# Reshaping a minibinder for a CENP-V/GFA domain protein

Our target is the CENP-V/GFA domain-containing protein from Paremcibacter congregatus.

Target sequence: MICQSMTKEQADLPNRMTFSITQETYSARCLCGRIELHAQGDGQNVTLCHCDWCKRSSGAAFVPWVTFAKEDFVVTKGALKLFSSGAISERGFCPDCGATLTFHFPKTVDIALGAFDDPEAFRAKKHIWTSQQLPQIEFIDGLPRSEHE

Starting binder: QPLAMRYEKENFLVMAWRDKKGEAQVAIVDKEKSKYPWRALKSPSKEFAEELVEALEEQDFEKVEKMLEEAAKQ

Every structure and binding outcome here is a computed prediction, with nothing measured.

## The binder's first strand and its neighbors

We begin with K to R at binder position 9, where lysine rests against the target's N15 and M17. Under this substitution, the predicted interface becomes neither appreciably stronger nor weaker. Arginine keeps M17 and lets go of N15, suggesting that the N15 contact matters little. We keep the starting design.

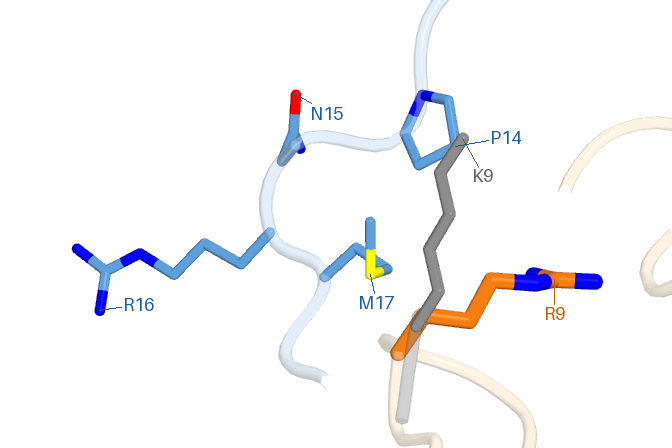
K to R at position 9, with the old side chain gray, the new one orange, and target residues including N15 and M17 blue. The close-ups each come from a single predicted structure, whose polar contacts are dashed; a bond that most other predictions lack is treated as absent in the text.

Round two puts A to R at position 4. This alanine makes a backbone hydrogen bond with target T22 and touches T25. The binder's modeled hold loosens sharply. No reliable pose emerges, so we can only suspect that arginine is too long to fit.

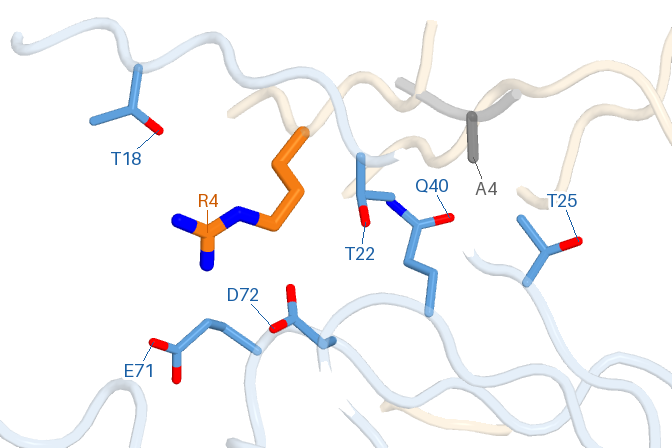
A to R at position 4, overlaid on the earlier pose near target T22, T25 and Q40.

Round three combines A to T at position 4 with R to H at position 39, a loop arginine that touches target V75 and A79 and bonds to G78's backbone. When the pair is modeled, the complex is destabilized. Threonine keeps alanine's contacts, while histidine moves the hydrogen bond to target L80. Either change could be responsible.

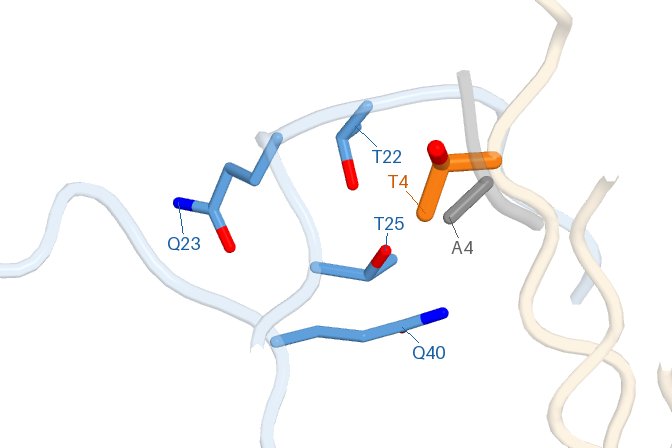
A to T at position 4, beside target T22, T25 and Q40.

Next comes A to L at position 4, again replacing the methyl group against target T25. Predicted affinity falls steeply. Leucine keeps the backbone bond and even adds packing against target T22 and Q40, but in a tight spot those contacts may mean crowding.

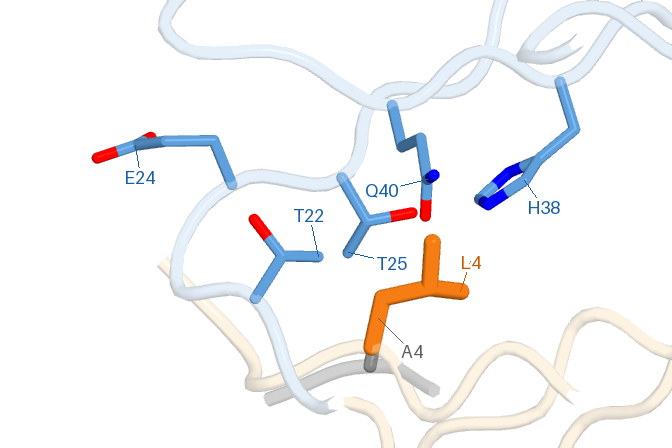
A to L at position 4, among target T22, T25, H38 and Q40.

Round five tries Y to D at position 7, whose ring lies on target M17. The prediction is a design that binds far worse. Aspartate touches target M17 and F19, while binder R6 loses hydrogen bonds to target T18 and E71. A small, charged group probably makes a poor cover for this greasy patch.

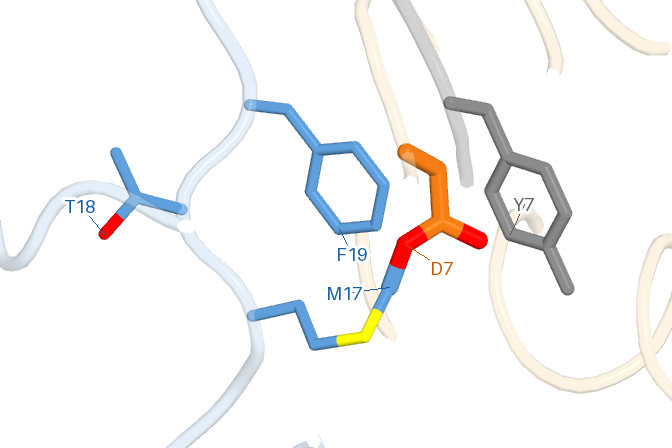
Y to D at position 7, with target M17, T18 and F19.

Round six pairs W to M at position 17 with L to F at position 56. The tryptophan meets target T25 and H38, and the leucine, on a helix, meets F19. Under these substitutions, the computed interface becomes much weaker. Without a dependable pose, we have no contacts to explain why.

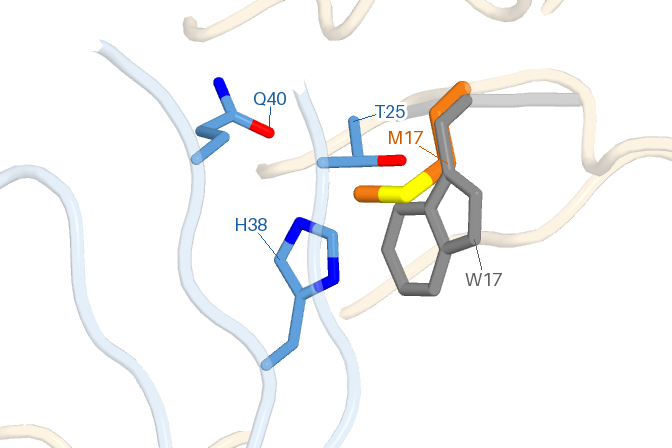
W to M at position 17, overlaid on the earlier pose near target T25, H38 and Q40.

## The binder's strands and loop

Still working from the starting design, round seven makes L to T at position 3 and R to Q at position 39. The leucine only grazes target T22 and Q23, while the arginine contacts V75, G78 and A79. The predicted hold tightens, and this becomes the best design so far. Threonine remains peripheral, and glutamine keeps V75 and the G78 hydrogen bond. Binder A27, Y36 and W38 gain contacts with target V74, L82 and F73, respectively. The loop may be settling better, though we cannot credit either substitution alone.

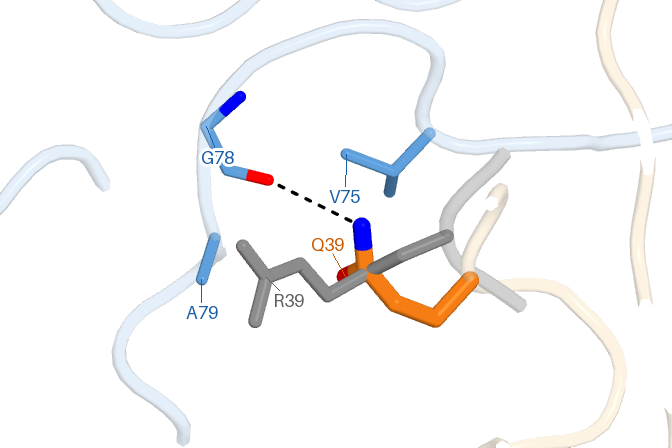
R to Q at position 39, beside target V75, G78 and A79.

On that new background, we try A to D at position 16, a second-strand residue that just brushes target Q40. In the model, the complex is greatly destabilized. The pose is uncertain, but aspartate generally suits strands poorly and might disturb the binder's own sheet.

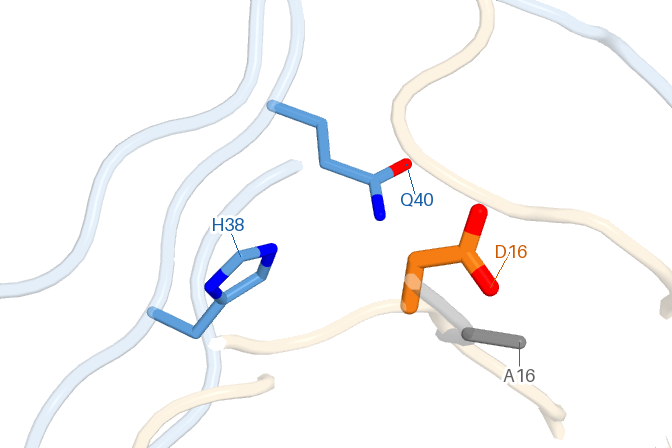
A to D at position 16, overlaid on the earlier pose near target H38 and Q40.

Round nine brings A to S at position 4 and Q to L at position 59. The alanine now sits against target T25 and Q40, and the glutamine against F19. Expected affinity falls. Leucine keeps F19, and serine adds hydrogen bonds to target H38 and Q40, but binder M5 loses its own bond to Q40. The new bonds may be a poor trade, although leucine could also be at fault.

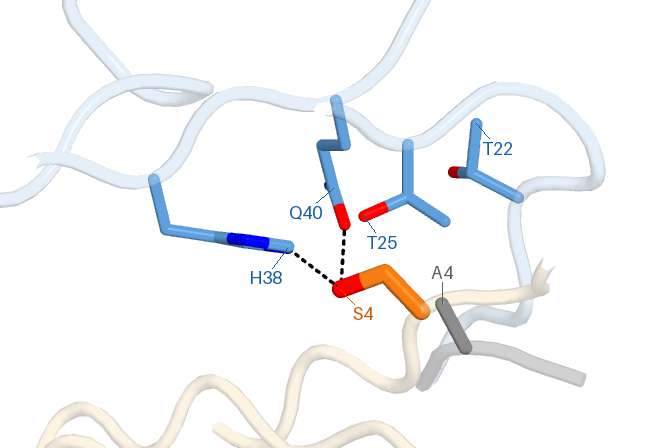
A to S at position 4, with target T22, T25, H38 and Q40.

Now consider Y to M at position 7, where tyrosine currently covers target M17 and F19. This is predicted to make the design bind much worse. Methionine reaches both residues, yet binder R6 loses its bond to target E71, and binder E8 comes close to that same negatively charged residue. Perhaps tyrosine's shape helps position the whole strand.

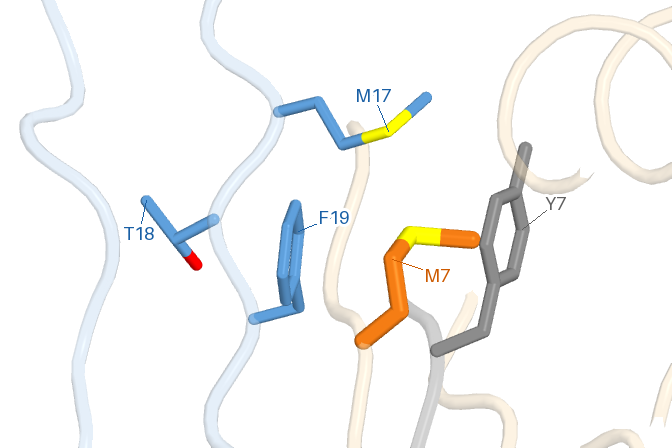
Y to M at position 7, facing target M17, T18 and F19.

Round eleven is A to G at position 4, removing the methyl group that touches target T25 and Q40. Under this substitution, the predicted interface becomes stronger, and glycine joins the best design so far. At this position only the backbone bond to target T22 remains. Every larger replacement was in a design that fared worse, so the likely lesson is that the backbones pair best with no side chain in the way.

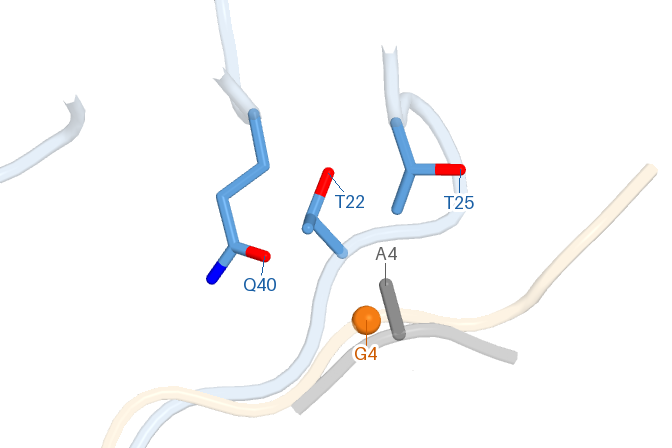
A to G at position 4, near target T22, T25 and Q40.

## The target's surfaces around V75 and M17

Round twelve joins M to L at position 15 with W to P at position 38. The methionine spans target H38, Q40 and D72 through V74. The tryptophan lies against target F73, V75, L80, L82 and H104. When these are modeled, the complex is destabilized. Leucine retains methionine's partners, and proline keeps a backbone bond to V75 but packs only against F73 and V74. Losing the broad ring is a plausible cause, though it is not tested alone.

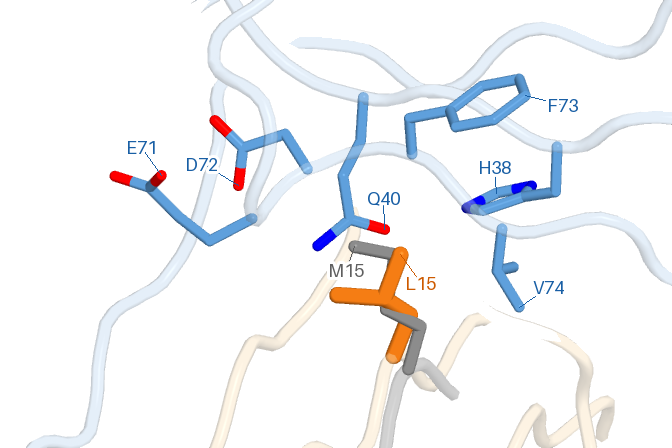
M to L at position 15, among target H38, Q40, D72, F73 and V74.

Next we have Q to Y at position 1, which scarcely reaches target Q23, and K to R at position 9, which touches target M17. Computed affinity falls. The contacts are unchanged and offer no explanation. Arginine made little difference earlier, which casts suspicion on tyrosine, but that was a different background.

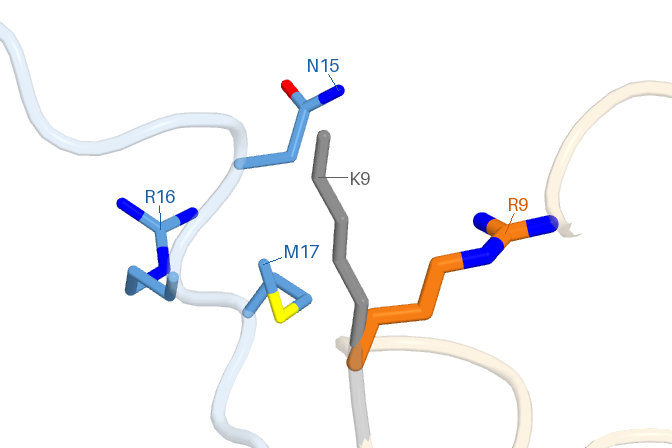
K to R at position 9, beside target N15, R16 and M17.

Round fourteen makes W to M at position 38 and Q to V at position 39. The tryptophan covers the patch around target L80, and the glutamine touches V75 and bonds to G78. The modeled hold loosens. Methionine keeps only the backbone bond to V75, while valine touches V75 but has no side-chain donor for G78. Both losses may contribute.

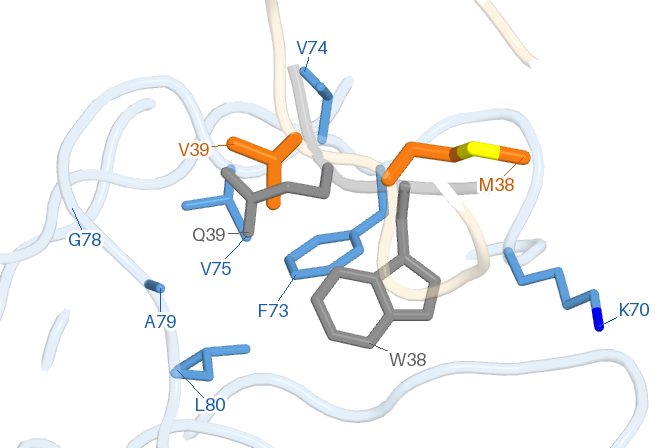
W to M at position 38 and Q to V at position 39, with target F73, V75, G78 and L80.

Round fifteen tries M to L at position 5, which lies on target F19, and R to S at position 6, which touches target E71 and bonds to its backbone. We get a prediction of far worse binding. Leucine preserves methionine's contacts, while serine keeps a backbone bond to target S20 but loses E71. Farther along, binder E8 loses its backbone bond with target T18, and binder Y7 and K9 leave target M17. The pair seems to loosen that end of the strand.

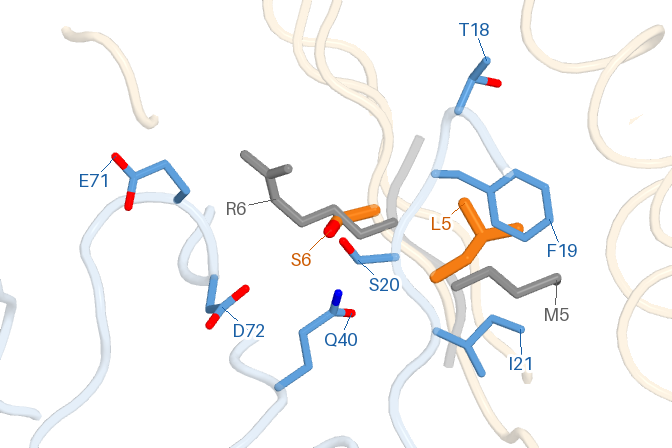
M to L at position 5 and R to S at position 6, with target F19, S20, Q40 and E71.

Round sixteen is Q to A at position 39 alone, trimming the side chain that reaches target V75 and G78. The interface is expected to become weaker. Alanine only skims V74 and V75, the G78 bond disappears, and binder W38 loses packing against target F73 and V75. Glutamine may therefore help seat its neighbor.

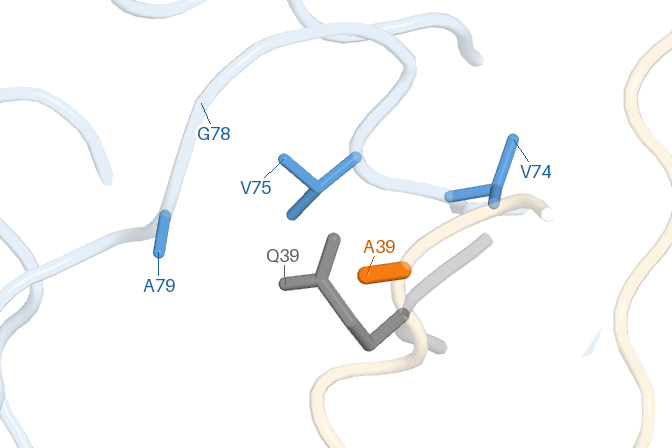
Q to A at position 39, near target V74, V75, G78 and A79.

Round seventeen combines Y to W at position 7, on target M17, with A to D at position 16, at the fringe of target Q40. The predicted hold loosens greatly. Both new residues keep those partners, but binder R6 loses its bond to target E71, and binder Q59 leaves target F19. Aspartate was very costly by itself earlier, so we cannot judge tryptophan from this pair.

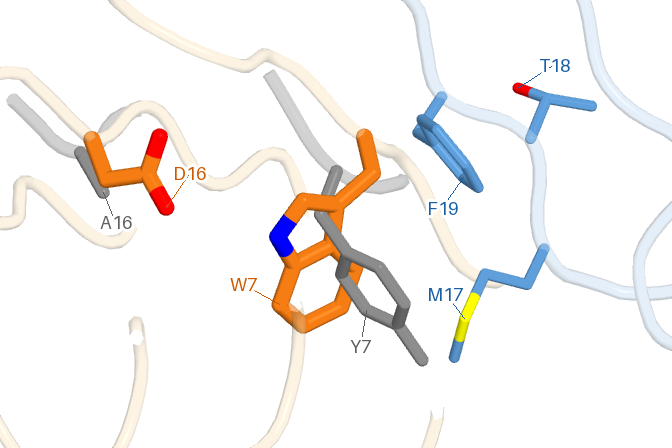
Y to W at position 7 and A to D at position 16, with target M17, T18 and F19.

## The whole interface

Our best design comes from round eleven. It carries L to T at position 3, A to G at position 4 and R to Q at position 39. Its interface is modeled with confidence, and it is predicted to bind far better than the start.

Final binder: QPTGMRYEKENFLVMAWRDKKGEAQVAIVDKEKSKYPWQALKSPSKEFAEELVEALEEQDFEKVEKMLEEAAKQ

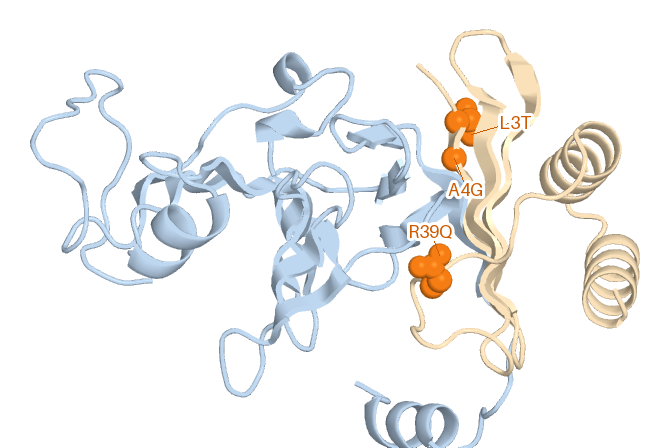
The final complex, with the target pale blue, the binder pale orange, and side chains that differ from the start as orange spheres.

So what does this target want? The predictions favor a binder strand whose positions 4, 6 and 8 pair through the backbone with target T22, S20 and T18. They favor glycine at 4, tyrosine at 7 and, less certainly, arginine at 6 reaching target E71. Binder M5, Y7, L56 and F61 give target M17 and F19 a largely hydrophobic cover, while binder M15 bridges the neighboring strands.

In the binder's loop, positions 38 and 40 bond to the backbone of target V75. Here the predictions favor glutamine at 39, able to donate a hydrogen bond to target G78, and a broad aromatic at 38, though that evidence comes from paired substitutions. They disfavor bulk at 4, aspartate or methionine at 7, aspartate at 16 and alanine at 39. Above all, they seem to favor side chains that let the backbones meet, even at the price of a contact.